# Mutating a minibinder against CpxP

The target is the periplasmic repressor CpxP from Tatumella.

Target sequence: MRHIIVIALSSLVFAGQVSAKCDGMMEDKMEQKIPVAADSMAQNSQNHMFDGIELSEQQRQQMRDLMYQARHVRSGMTFSDIEKMHDLETAKDFNESAVRAQVEKMAEIHASEQVEMSKVRHQMYNLLTADQKAVLQKNFELRMENIRSVSRLP

Starting binder: SAEERLRRLIRRIEDLEIDAFLSGNSEALAVLSAVFDAIENGEEDLEEIIASANRFLRAFFPGYTP

Structure prediction before any mutation:
């Protein structure tokens, strides 16, 4: 139990900061530089997707079923992965290629987990009424404005 | 019975999960996931599993009652 809690919290924060590596084929019209300070707010946006949404009892039961199914998805991250990073970072010499290989492995595991979480959020979104979806969209736009305002700080 | 109390505990944790998910409380979600893992993988008898989960939940959720 205690080991799983530590891994989940550490992996979410660390992997979120690292996963910004995507080569992201240049979308012609996009200016997508997000300062480091705003990056945490952007990562947290997914966690607030359903803020302000009140569910009916039927919707809560359907969410219970979805969350039951989601709990049966196993993470690929192991304690060995955490220990390997610790060993590499406390070694006498910094081995950049070994660090990169381990970071890329862990990033791939995190990406797979994030896809599964996105699927769950998608399924829960589809339980919402049109009015609830409109609230969700409005709250997202407010969060994006907050993130943009932090990006403009000196 | 211990089985009935475990079923009520699991339902209570599921409701906490929904509330944590809807409020974006990722720390609470991680704690609740760990509690489920302990319940599913526990080697202890049901009474000890229930008592342990309730102690953990009381520590992390103000106002939690079994």

All structures and effects on binding described here are computed, not measured.

## Round 1

Binder serine 23, in helix 1, is mutated to aspartate. The starting design has no reliable placement on the target, so the serine's partners are unknown. Predicted affinity is lower. The mutant's placement is also uncertain, leaving the drop unexplained.

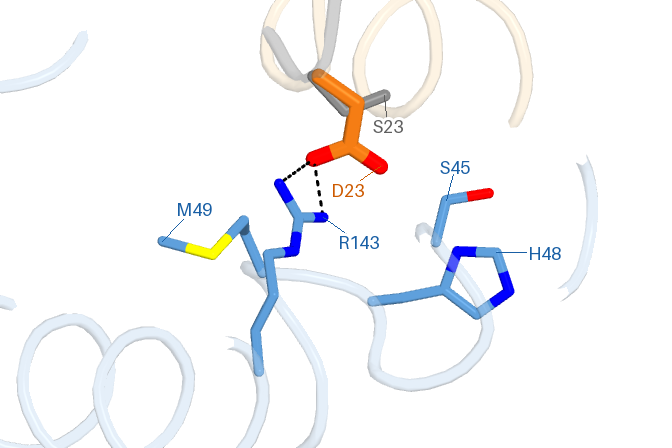
Serine 23 to aspartate near target His48, Met49 and Arg143, with the old binder overlaid on the new pose (old side chain gray, new orange, target blue). Each close-up shows one of several predicted models, with close polar atoms joined by dashes; a bond that most other predictions lack is treated as absent in the text.

## Round 2

Four binder positions without known partners change: aspartate 19 to lysine and leucine 22 to isoleucine in helix 1, and alanine 30 to glycine and alanine 34 to serine in helix 2. The combination scores below the incumbent. No trustworthy pose emerges. Glycine and serine may weaken helix 2, but no mutation is isolated.

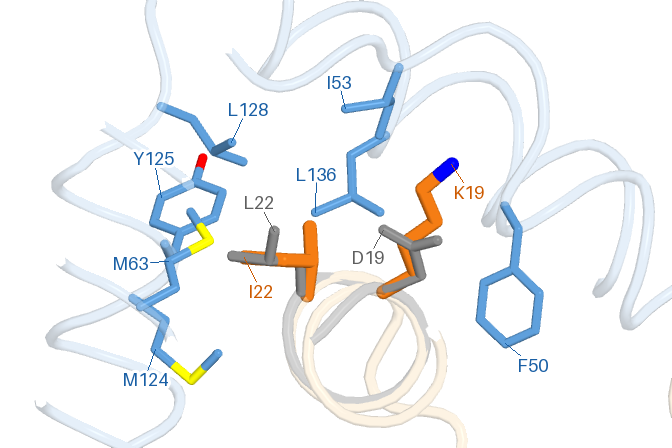
Leucine 22 to isoleucine and aspartate 19 to lysine, with target Phe50, Met63 and Met124.

## Round 3

Binder serine 23, still without defined contacts, changes to glutamine. Predicted affinity is about the same, and the starting design stays. The longer neutral side chain does not settle the pose.

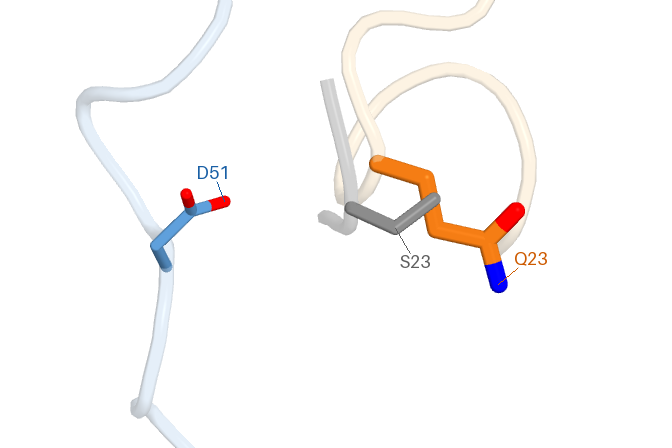
Serine 23 to glutamine, with target Asp51.

## Round 4

Glycine 24, in the loop after binder helix 1, becomes serine; its contacts are unknown. This is predicted to be damaging. The pose remains unresolved, though the turn may need backbone angles that glycine adopts most easily.

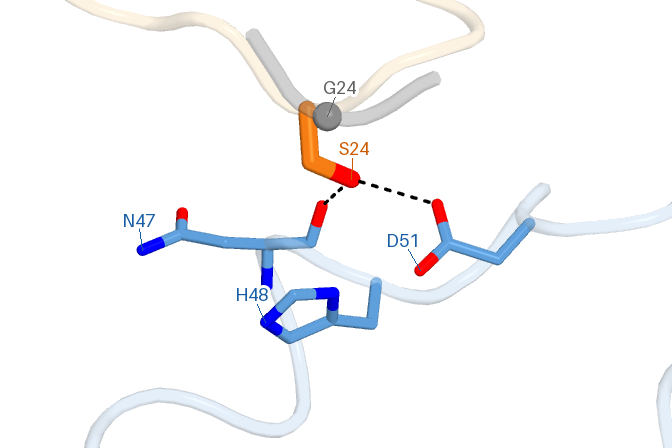
Glycine 24 to serine, with target Asn47, His48 and Asp51.

## Round 5

Binder serine 23, its partners still undetermined, is mutated to arginine. The mutation is predicted to be tolerated, with no real gain, and is not kept. Positive charge here brings no dependable interface either.

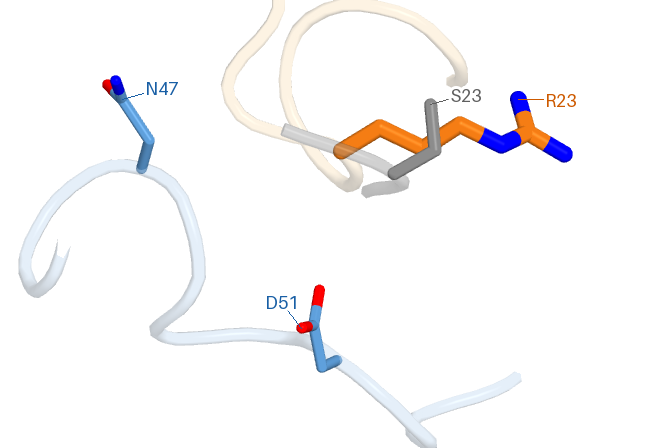
Serine 23 to arginine, with target Asn47 and Asp51.

## Round 6

The binder takes isoleucine 18 to valine in helix 1 and serine 26 to aspartate in helix 2. Neither old residue has assignable contacts. The pair scores above the starting design and becomes the incumbent. A credible pose appears, with Val18 resting against target Met63 and Arg64 and Asp26 just grazing target Met117. The smaller valine may let helix 1 seat, although the credit cannot be divided.

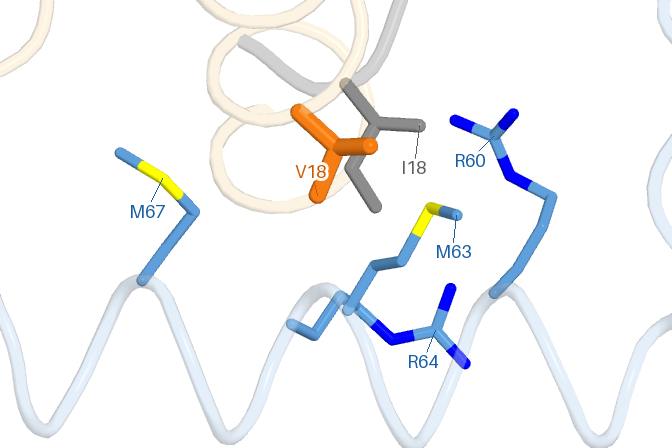
Isoleucine 18 to valine, with target Arg60, Met63, Arg64 and Met67.

## Round 7

Phenylalanine 36, in binder helix 2 and lying against target Arg71, changes to leucine. Predicted affinity is higher, so the mutation is carried forward. Leu36 keeps the contact, while binder Ser33 now meets Arg71 and binder Asp37 and Glu40 form salt bridges with it. Removing the ring probably lets the arginine reach these acids.

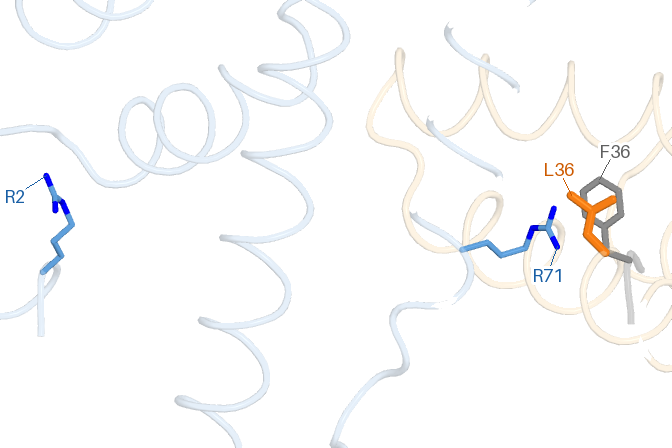
Phenylalanine 36 to leucine, with target Arg2 and Arg71.

## Round 8

The mutations are leucine 22 to phenylalanine and aspartate 37 to histidine. Binder Leu22 touches target Phe50 and Met63, and Asp37 pairs with target Arg71. The design scores far below the incumbent. Phe22 sits among target Phe50, Leu55 and Met124, while His37 hardly reaches Arg71 and binder Glu40 loses its salt bridge too. Lost charge pairing may contribute, but the ring's effect is not separable.

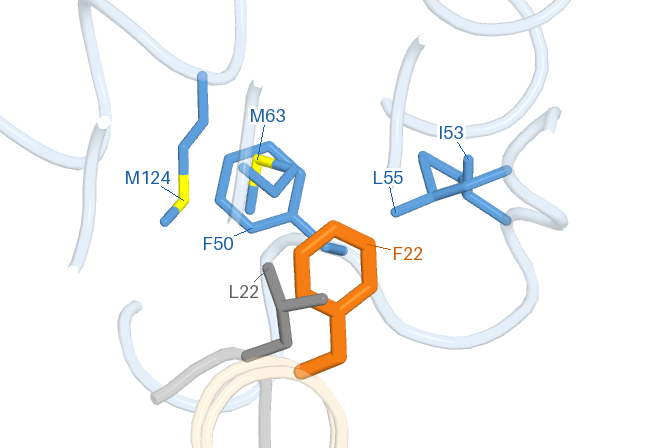
Leucine 22 to phenylalanine, with target Phe50, Leu55, Met63 and Met124.

## Round 9

The binder receives leucine 22 to phenylalanine, serine 23 to aspartate, serine 33 to glutamine and phenylalanine 61 to leucine. Leu22 contacts target Phe50 and Met63, Ser23 brushes Asn47, Ser33 meets Arg71, and the loop residue Phe61 has no stable partner. Together they are predicted to stabilize the complex, and all four are kept.

In a shifted pose, Phe22 nestles among target Met49, Phe50, Arg121, Met124, Tyr125 and Leu136. Asp23 hydrogen-bonds to target His48 and the Met49 backbone and forms a salt bridge with Arg143. Gln33 stays on Arg71, which loses binder Leu36 and Asp37, and Leu61 finds no steady partner. A filled hydrophobic pocket beside a polar anchor plausibly explains the gain. Phe22 and Asp23 each appeared in an earlier losing design, so their value seems to depend on context.

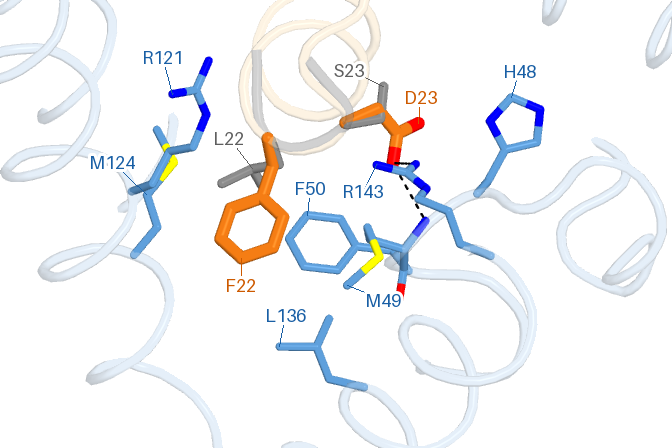
Leucine 22 to phenylalanine and serine 23 to aspartate, with target His48, Met49, Phe50, Met124 and Arg143.

## Round 10

Binder valine 18, surrounded by target Met63, Arg64, Met67 and Met124, is mutated to isoleucine. Predicted affinity is lower. The pose moves: Ile18 trades Arg64 and Met124 for Phe50 and Leu55, and binder Arg11 swings from target Arg64 toward Arg60. One extra carbon seems enough to unseat the helix, supporting a role for valine in round 6.

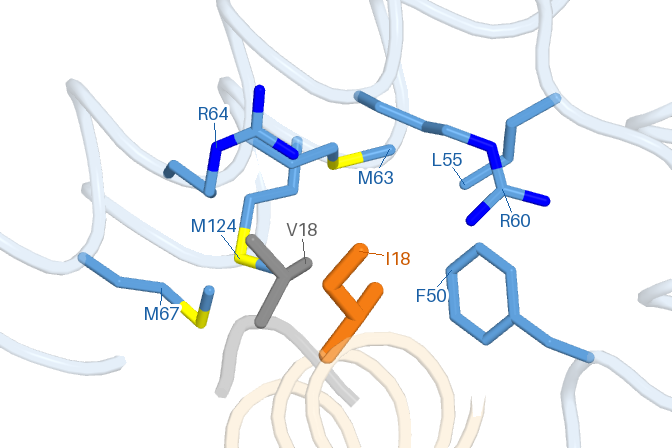
Valine 18 to isoleucine, with target Phe50, Leu55, Met63 and Met67.

## Round 11

The binder mutations are aspartate 15 to phenylalanine, valine 31 to isoleucine, glutamine 33 to asparagine and leucine 36 to asparagine. Asp15 lies against target Arg60 and pairs with Arg64. Gln33 contacts target Arg71, Leu36 skims it, and Val31 has no steady partner. The set is predicted to destabilize the complex. The binder shifts, putting Phe15 against target His48 and Phe50. Asn33 scarcely reaches Arg71, and Ile31 and Asn36 make no lasting contact. Removing an acid from beside two arginines is a likely cost, though not an isolated one.

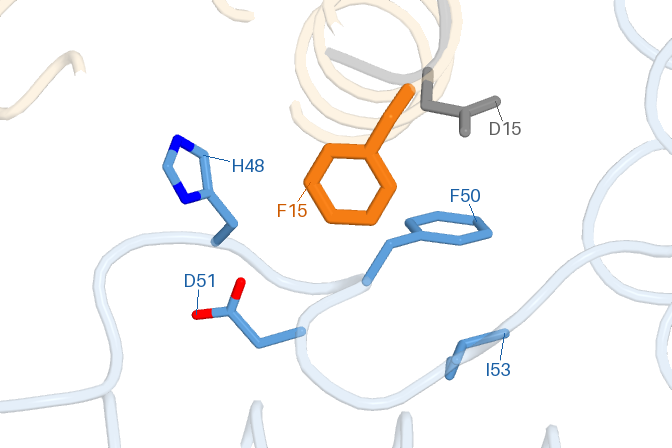
Aspartate 15 to phenylalanine, with target His48, Phe50, Asp51 and Ile53.

## Round 12

Binder glycine 24, in faint contact with target Arg121, changes to valine. The mutant scores below the incumbent. Val24 presses against Arg121 and the pose shifts. Since serine also fared worse here, the turn probably favors glycine's flexibility over added contact.

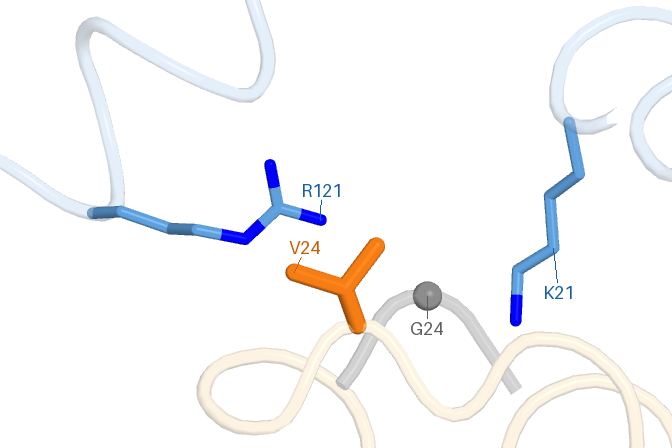
Glycine 24 to valine, with target Lys21 and Arg121.

## Round 13

Asparagine 25, a binder loop residue with no regular target contact, becomes aspartate. Predicted affinity is essentially unchanged, and the incumbent stands. Despite a shift in pose, Asp25 only grazes target Gln43, suggesting that this position is peripheral.

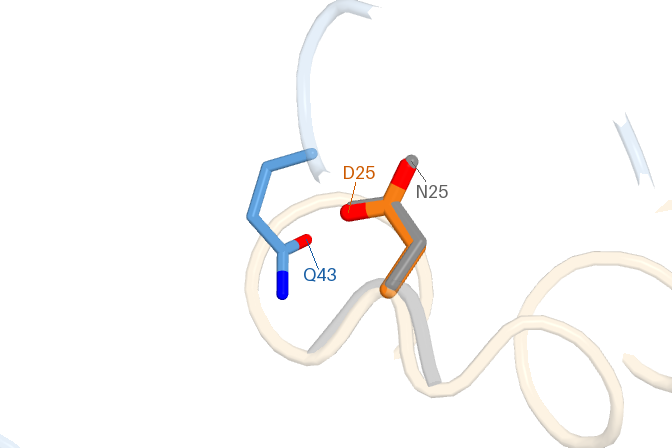
Asparagine 25 to aspartate, with target Gln43.

## Round 14

Binder helix 1 takes arginine 11 to glycine and aspartate 23 to glutamine. Arg11 lies against target Arg64 despite their like charges, and Asp23 bonds to target His48, Met49 and Arg143. The pair is predicted to be severely damaging. In the altered pose, Gly11 just brushes target Arg60, and Gln23 touches Met49 and Arg143 without the hydrogen bonds or salt bridge. Binder Asp19 swaps its salt bridge with Arg60 for hydrogen bonds to the target backbone. Losing the charged anchor probably matters, and glycine may also loosen the helix.

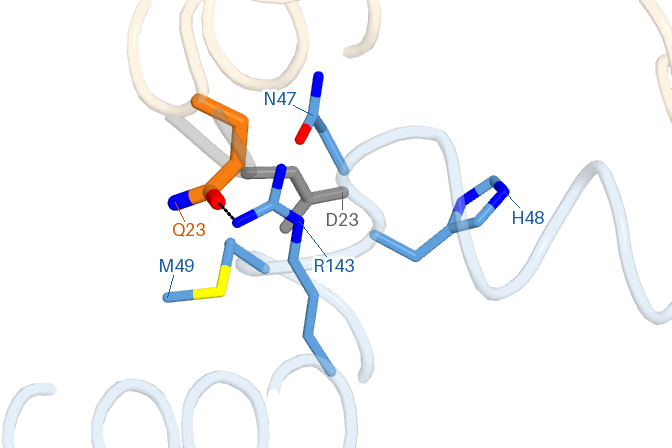
Aspartate 23 to glutamine, with target Asn47, His48, Met49 and Arg143.

## Round 15

This round combines phenylalanine 22 to alanine with glutamine 33 to tryptophan. Binder Phe22 fills the pocket around target Phe50, Met124 and Tyr125, while Gln33 meets Arg71. Predicted affinity is lower. The binder repositions, and Ala22 retains Phe50 and makes backbone hydrogen bonds with target His48 and Met49, but loses the deeper pocket. Trp33 spreads over target Met67, Ala70 and Arg71, which apparently does not compensate.

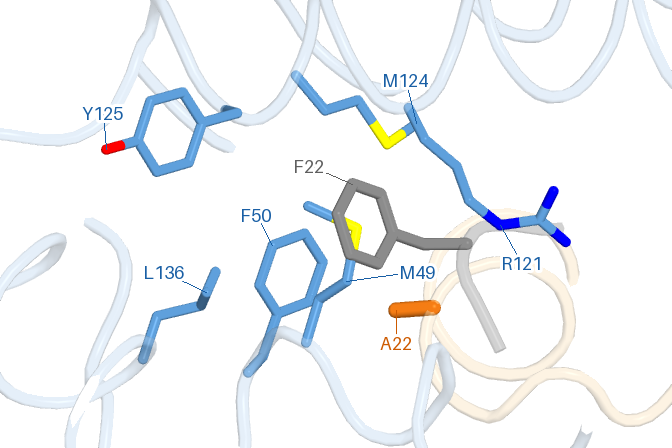
Phenylalanine 22 to alanine, with target Met49, Phe50, Met124 and Tyr125.

## Round 16

Glycine 42, in the loop after binder helix 2 and without steady target contact, is mutated to alanine. This is predicted to be advantageous and is kept. The pose shifts, but Ala42 gains no lasting partner, so its contacts do not explain the improvement. A stiffer loop is one possibility.

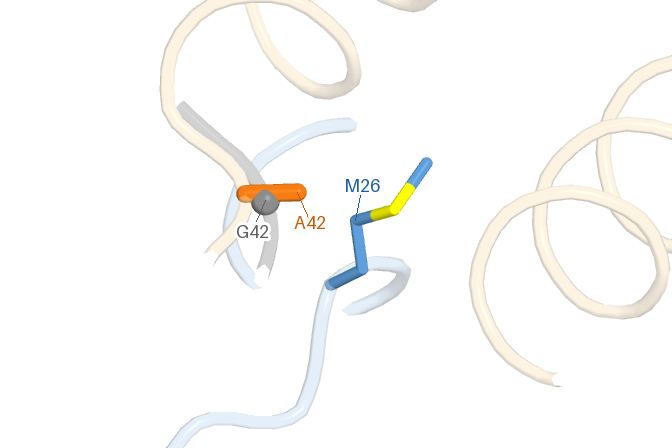
Glycine 42 to alanine, with target Met26.

## What the predictions favor

The best design is the round 16 incumbent, which carries the mutations of rounds 6, 7, 9 and 16. It scores far above the start and has a confidently modelled interface.

Final binder: SAEERLRRLIRRIEDLEVDAFFDGNDEALAVLQAVLDAIENAEEDLEEIIASANRFLRAFLPGYTP

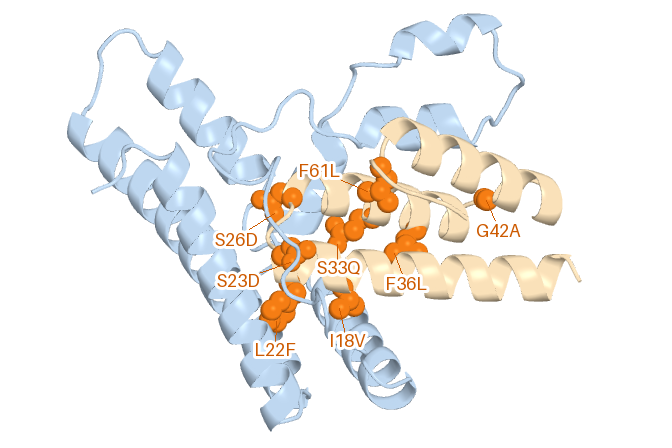
The final complex, with the target pale blue, the binder pale orange and side chains that differ from the start as orange spheres.

Binder helix 1 carries most of the interface, and the predictions favor a hydrophobic center. Compact Val18 sits among the target's methionines. Aromatic Phe21, never varied, covers target Met67, Met117, Val120, Arg121 and Met124, and Phe22 fills the pocket lined by Met49, Phe50, Tyr125 and Leu136. Outside this helix, binder Phe60 contacts target Phe14 and Ile34.

Around that center, the target's arginines favor acids. Binder Asp15 pairs with Arg64, Glu17 with Arg71, Asp19 with Arg60, and Asp23 with Arg143 while also bonding to His48 and Met49. The binder's loops do best with glycine at 24 and alanine at 42, and leucine outscores phenylalanine at 36.

The predictions argue against enlarging Val18 or replacing Gly24. Shrinking Phe22 and removing the interface acids also look unfavorable, though those mutations were only tried alongside others.